Fitting a Minibinder to an Exonuclease Domain

A tryptophan, followed in the chain by a glycine, marked the binding site on the target, an exonuclease domain-containing protein from Pseudomonadota. The binder was a three-helix miniprotein of 63 residues. All structures came from computer models, and every effect on binding was predicted from them rather than measured.

Target sequence: MRLTRPSNRSTPPFIDVEASGLGRGSYPIEVGIILADGSRHCWLIRPAEHWTHWDPTAEAIHGISQARLGALGRLPAEVAALLNRHLAGQTVYSDAWGNDMPWLAKLFDEAGVPQRFRLESVRALLDDVQVAAWHPTKERLAKALCCVRHRASGDAMLLQQTWLEVGYVHSHAA

Starting binder sequence: MKKKITQKEYEDLLKEYEKNFMELIKNSSLDEDEYYWAWNKFALIMQDLLYDDFDEDDFFFRR

A model of the two together, with the target as the first chain:
């Protein structure tokens, strides 16, 4: 049985990062990835002892308490190693590159190892028509997928589904 | 004091700085790991330097 349409382009991997808030000293608290094959991974990050920023407004949105991070989070070094294991030598994409770039950098700095993959904006994958369609498509799919978006990996899946949708609609224009 | 930039303006500025930083180090004798490490340090510095330029209303958790 054929479950997917044949394609000449590989599906990009996507990443989504949740943080202690916006602001000076903010840090990542959860990272989710979806790989080219559709497999997903999600890890809570136990804050380093000197990571002290916390925005209660952000907590109201992402729903992750500091107590839960301390009890269930993996060490920064462990999460960095897992990201490198899955993504080494690849480019992973984000639709919030300006936030995710420094949050990942903070994770890898704490871990003491280099980030062995490139992080890029999803805008690098899109033509002007697809850029214009991105946000409306993502919002429509977010509504349809709300029950699977409990974790950062669900948000990463949303990004990949959005890329597939905008690419399918416009893949035959050229 | 109250300079505001949009998320797009912030990301455009970061991309310009990334391009200039990578151009500056392209002729160094860094290996691949050292290259990624240099990029990591660049990203940390940029967050520290550019945070106060954010329009916090535009950056409120857009996930």
């Amino acid at each position: 049985m054929r479950l997917t349409r044949p394609s000449n382009r590989s599906t990009p991997p996507f990443i989504d990062v949740e943080a202690s808030g916006l602001g000076r000293g903010s840090y990542p608290i959860e990272v989710g990835i979806i790989l080219a094959d559709g497999s997903r991974h999600c890890w809570l990050i136990r804050p380093a002892e000197h990571w002290t920023h916390w925005d209660p407004t952000a907590e109201a949105i992402h729903g992750i308490s500091q107590a839960r991070l301390g009890a269930l989070g993996r060490l920064p070094a462990e999460v960095a190693a897992l990201l490198n294991r899955h993504l080494a030598g690849q480019t992973v994409y984000s639709d919030a590159w300006g936030n995710d770039m420094p949050w990942l950098a903070k994770l890898f700095d704490e871990a003491g190892v280099p980030q062995r993959f490139r992080l890029e904006s999803v805008r690098a994958l899109l033509d002007d028509v697809q850029v214009a369609a991105w946000h409306p498509t993502k919002e429509r799919l977010a509504k349809a997928l709300c029950c699977v978006r409990h974790r950062a990996s669900g948000d990463a899946m949303l990004l990949q589904q959005t890329w597939l949708e905008v690419g399918y609609v416009h893949s035959h224009a050229a | 004091m109250k300079k505001k930039i949009t998320q797009k303006e912030y990301e455009d500025l970061l991309k310009e700085y990334e391009k200039n930083f990578m151009e500056l180090i392209k002729n160094s004798s860094l290996d691949e790991d050292e290259y990624y490490w240099a990029w990591n340090k660049f990203a940390l510095i940029m967050q520290d330097l550019l945070y106060d330029d954010f329009d916090e209303d535009d950056f409120f958790f857009r996930r």

At the outset, the binder's first helix lay against the target's Trp97 and Gly98. Its second ran from the target's Pro114 past Ala105 to Arg24, and its third touched the target's Leu22. Each step mutated the current lead, the best binder so far, and was judged against it.

The first step put tyrosine in place of Gln7, alanine in place of Asn40 and tryptophan in place of Phe60. The modelled interface improved, giving a new lead. Where glutamine had only grazed the target, Tyr7 hydrogen-bonded to the backbone of its Ala96, Gly98 and Asn99. The larger ring of Trp60 reached the target's Leu22, Ala58 and Ile61. These gains probably outweighed lighter contact at position 40.

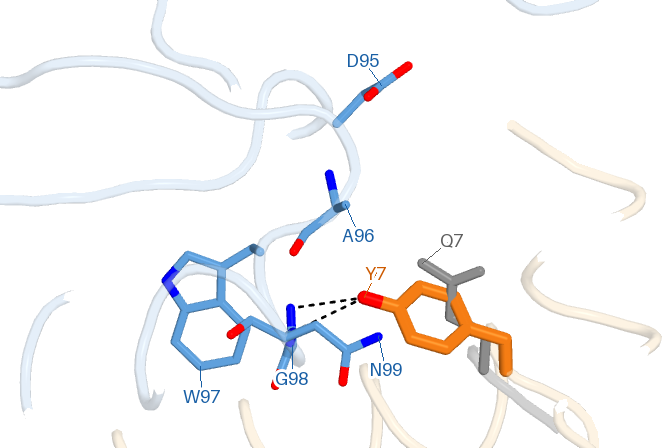
Tyrosine in place of Gln7 near target Ala96, Gly98 and Asn99, with the old side chain gray, the new orange and target residues blue. Only one of the repeated predictions is pictured each time, with dashes for its possible hydrogen bonds; the text goes by what most predictions agree on, which may be fewer bonds.

Isoleucine in place of Leu14, with alanine in place of Phe59, was predicted to impair binding. Ile14 kept the target's Trp97 and Met101 but lost Gly98. Alanine, presumably too short, gave up the phenyl ring's contacts with target Leu22, Ala96 and Asn99.

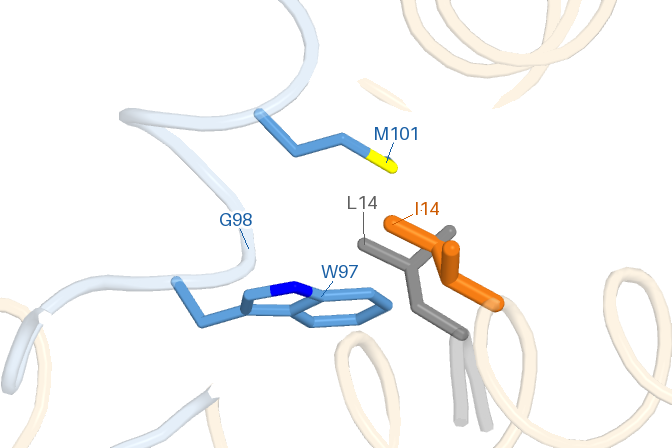
Isoleucine in place of Leu14, beside target Trp97, Gly98 and Met101.

With serine in place of Tyr10 and leucine in place of Lys41, the modelled interface deteriorated sharply. Serine no longer rested on the target's Gly98, and uncharged leucine could not maintain the salt bridge to its Asp109. Either loss could have been responsible.

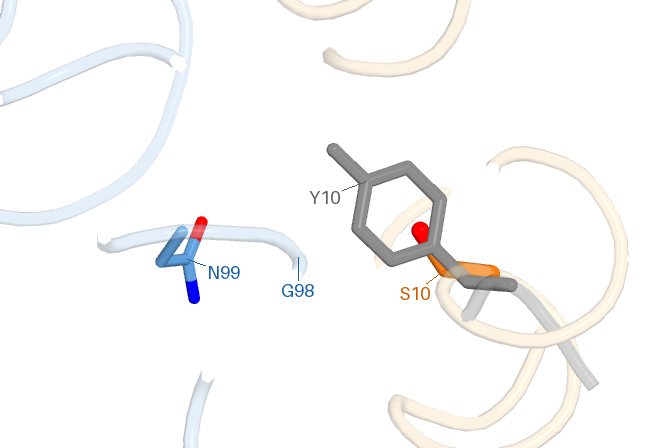
Serine in place of Tyr10, near target Gly98 and Asn99.

Next came tryptophan in place of Tyr7, arginine in place of Glu11 and isoleucine in place of Leu14. Binding was predicted to be greatly impaired, and no reliable bound arrangement emerged. All three original residues had engaged the target's Gly98. Glu11 had also paired with its Arg123, which another arginine might repel.

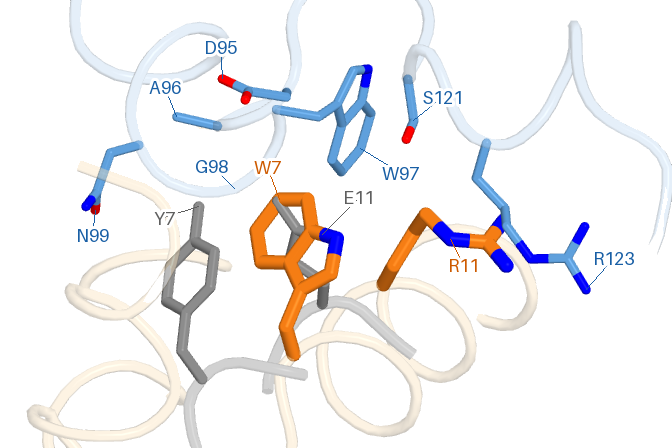
Tryptophan in place of Tyr7 and arginine in place of Glu11, near target Trp97, Gly98 and Arg123.

Proline in place of Leu14 and tryptophan in place of Phe54 were predicted to impair binding severely. The binder's placement became uncertain. Proline lacks the backbone hydrogen that helices need, so it may have distorted the first helix. Phe54, in a loop, had scarcely met the target.

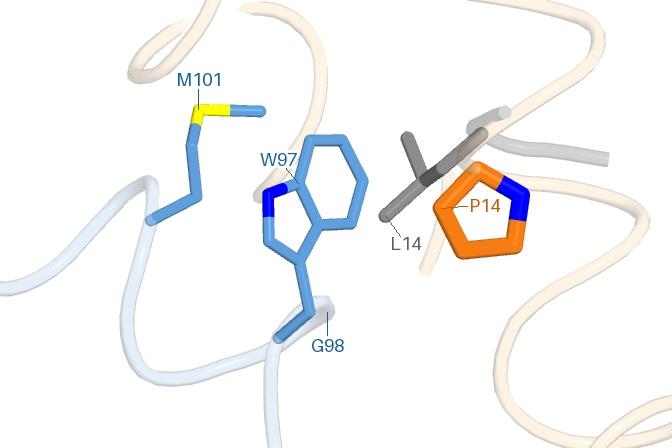
Proline in place of Leu14, beside target Trp97, Gly98 and Met101.

The sixth step placed arginine in place of Glu11, phenylalanine in place of Arg62 and lysine in place of Arg63. The modelled interface deteriorated badly, with no dependable docking. Arg63 had formed salt bridges with the target's Asp16 and Glu18, but lysine preserved its charge, so suspicion fell more on the repeated charge reversal at position 11.

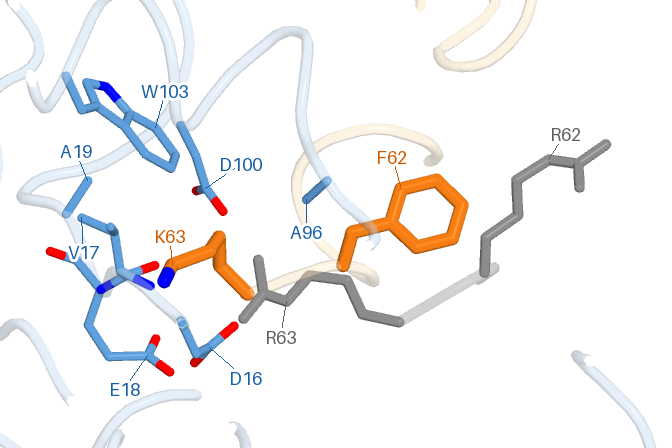
Lysine in place of Arg63 and phenylalanine in place of Arg62, overlaid on the earlier pose near target Asp16 and Glu18.

Valine in place of Tyr7, together with isoleucine in place of Tyr36, made the modelled interface deteriorate. Valine had no hydroxyl to offer the target's backbone. In the second helix, Tyr36 had covered target Gln115 through Arg118, whereas isoleucine only brushed Gln115.

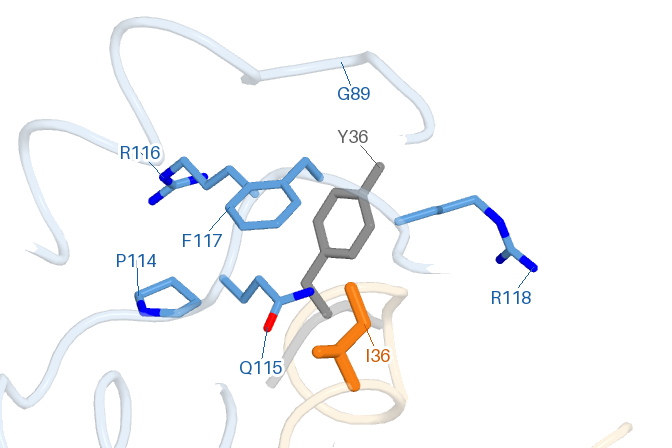
Isoleucine in place of Tyr36, near target Gln115 through Arg118.

Isoleucine in place of both Tyr36 and Trp39, with phenylalanine in place of Glu56, left predicted binding essentially unchanged, and the lead stood. Ile36 settled on the target's Pro114, Ile39 lost Met101, and Phe56 touched Leu22 as glutamate had. This tolerance hinted that losing Tyr7 had caused the preceding decline.

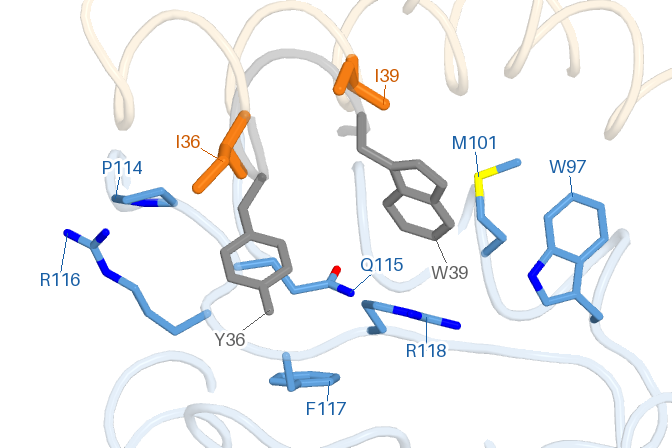
Isoleucine in place of Tyr36 and Trp39, near target Met101 and Pro114 through Arg118.

Leucine in place of Trp37, valine in place of Leu44 and methionine in place of Gln47 were predicted to improve binding, and all were kept. Leu37 retained the target's Val113 and Pro114, and Val44 its Ala105 and Lys106. Met47 extended from target Pro102 to Trp103. Modest nonpolar side chains seemed to suit this face of the second helix.

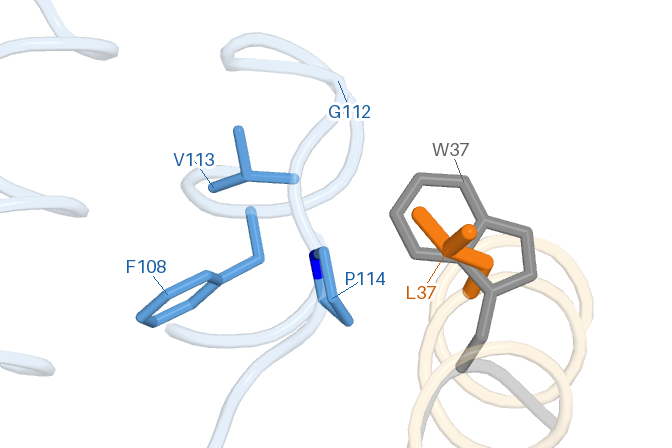
Leucine in place of Trp37, beside target Val113 and Pro114.

The modelled interface deteriorated greatly with glutamate in place of Asp33, valine in place of Ala40 and leucine in place of Phe61. Positions 33 and 40 kept their partners, and Leu61 gained a hydrogen bond through its backbone to target His135. The contacts did not explain so large a decline.

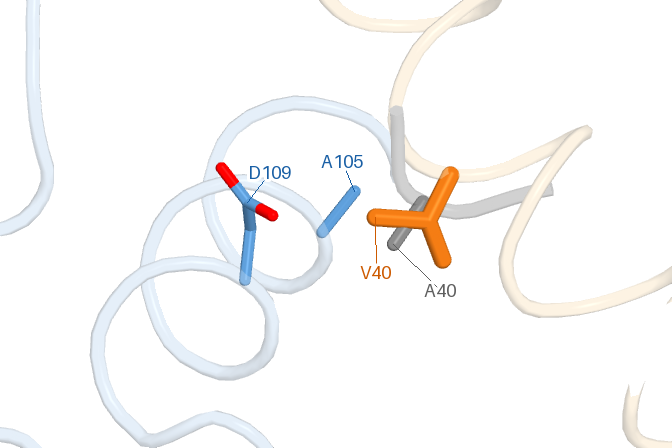
Valine in place of Ala40, beside target Ala105 and Asp109.

Glutamine in place of Tyr10 and glutamate in place of Asp52 made no appreciable difference to predicted binding and were not kept. Unlike serine earlier, glutamine hydrogen-bonded to the target's Gly98 backbone, and also to Asn99. Glu52 preserved the salt bridge to target Arg24.

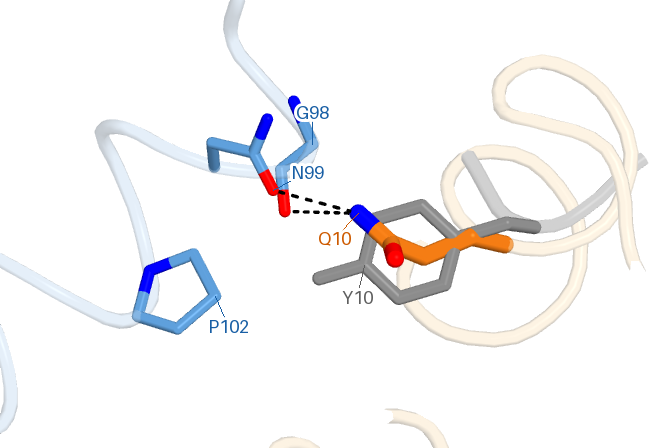
Glutamine in place of Tyr10, near target Gly98 and Asn99.

Histidine in place of Tyr10, arginine in place of Ala40 and tyrosine in place of Phe59 were predicted to impair binding. His10 touched the target's Gly98 without hydrogen-bonding to it, and the binder's Tyr7 and Glu11 lost their bonds there too. Arg40 formed no salt bridge with target Asp109, and Tyr59 lost target Ala96.

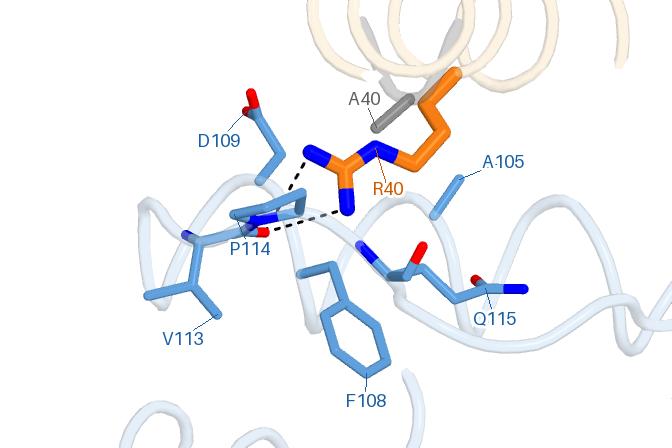
Arginine in place of Ala40, near target Ala105 and Asp109.

With lysine in place of Glu11, valine in place of Met47 and tyrosine in place of Arg63, the modelled interface deteriorated steeply. Lys11 lost glutamate's hydrogen bonds to the backbone of target Trp97 and Gly98, again implicating positive charge here. Val47 kept target Pro102, while Tyr63 traded a salt bridge for contact with target Arg123, Val131 and Trp134.

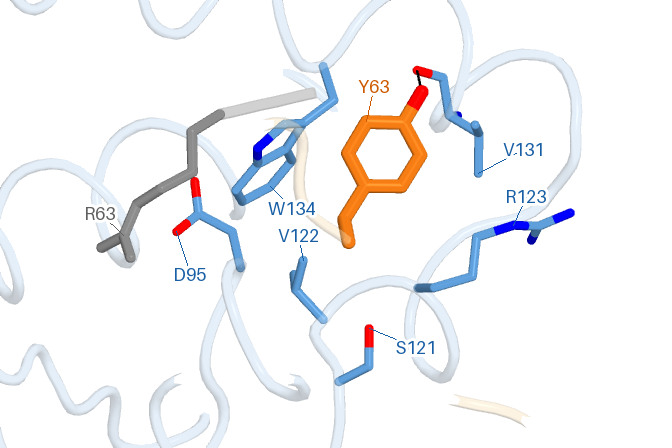
Tyrosine in place of Arg63 near target Arg123, Val131 and Trp134, with the old binder overlaid on the new pose.

Valine in place of Met47, now with tyrosine in place of Glu56, was predicted to improve binding and became the current lead. Val47 held the target's Pro102 but released Trp103, so that contact appeared dispensable. Loop residue Tyr56 exchanged contact with target Leu22 for a hydrogen bond to Asn99.

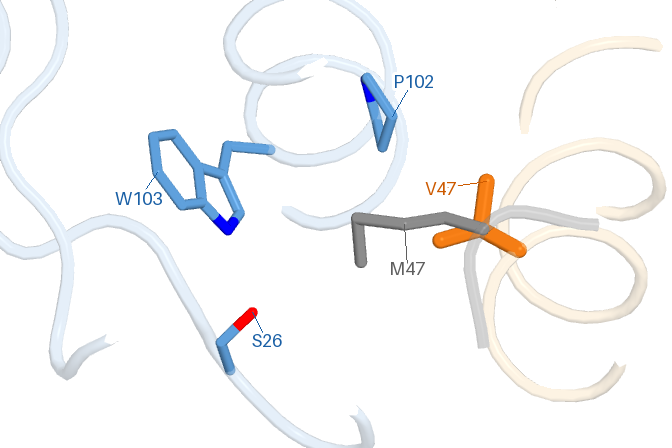
Valine in place of Met47, near target Pro102 and Trp103.

Glutamine in place of Tyr36, threonine in place of Leu37 and asparagine in place of Asp48 caused the modelled interface to deteriorate. The smaller, polar residues at 36 and 37 only skimmed the target's Pro114, probably leaving its nonpolar ring poorly covered. Asn48 lost aspartate's hydrogen bond to the target's Gly25 backbone.

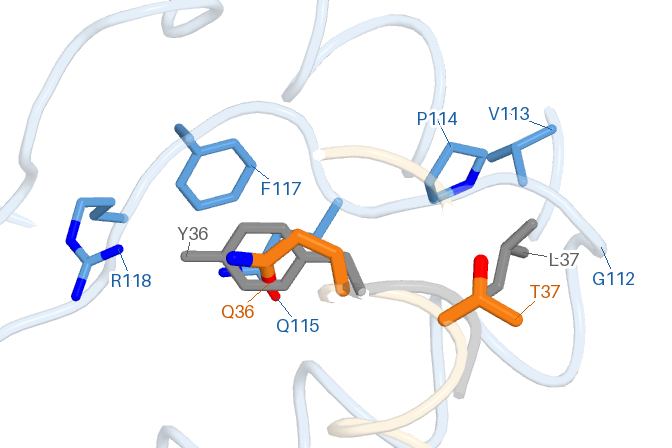
Glutamine in place of Tyr36 and threonine in place of Leu37, near target Val113, Pro114 and Gln115.

Tyrosine in place of both Arg62 and Arg63 was predicted to improve binding, and both mutations were kept. Neither arginine had made lasting contact in the current lead. Tyr62 made only glancing contact, but Tyr63 hydrogen-bonded to the target's Ala19 backbone and nestled among its Leu22, Ala58, Ile61, His62 and Trp103. This largely nonpolar pocket, different from its earlier position, plausibly explained the gain.

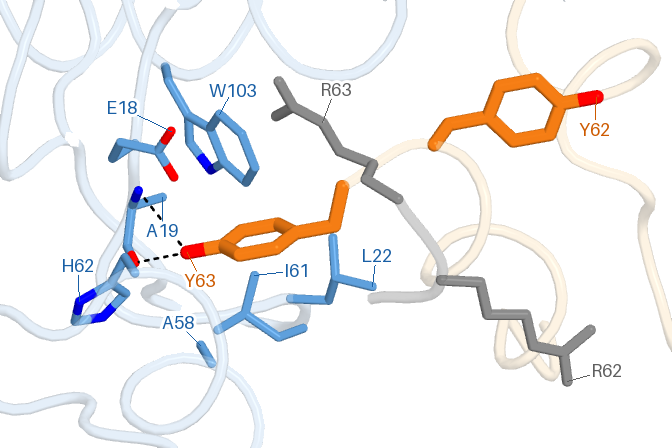
Tyrosine in place of Arg62 and Arg63 near target Ala19, Leu22, Ile61 and Trp103, with the old binder overlaid on the new pose.

This design was the best overall, with a confidently modelled interface and predicted binding far better than at the start.

Final binder sequence: MKKKITYKEYEDLLKEYEKNFMELIKNSSLDEDEYYLAWAKFAVIMVDLLYDDFDYDDFWFYY

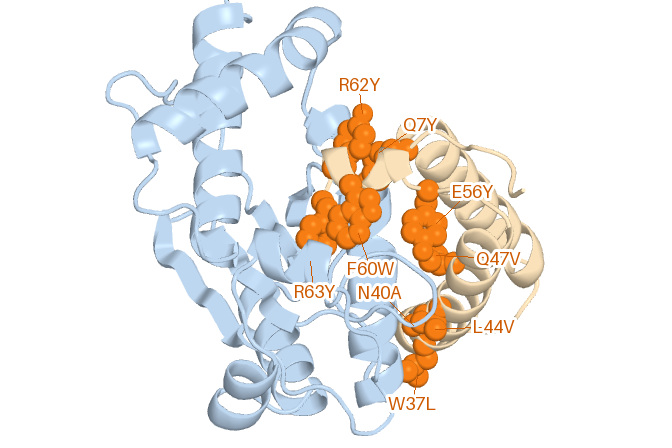
The final complex, with the target pale blue, the binder pale orange and side chains changed from the start as orange spheres.

Although mutations were never tested singly, the predictions favored a consistent pattern. The backbone around the target's Trp97 and Gly98 called for hydrogen bonds from the binder's Tyr7 and Glu11, supported by Leu14 and by tyrosine or glutamine at 10. Target Pro102, Ala105 and Pro114 suited compact nonpolar residues at binder positions 37, 40, 44 and 47. The region around target Leu22 and Ile61 favored aromatic rings at binder positions 56, 59, 60 and 63. The binder's Asp33, Lys41 and Asp52 supplied opposite charges to target Arg116, Asp109 and Arg24, respectively. The predictions argued against positive charge at binder position 11, proline at 14, short side chains at 7, 10 or 59, and smaller polar replacements at 36 and 37.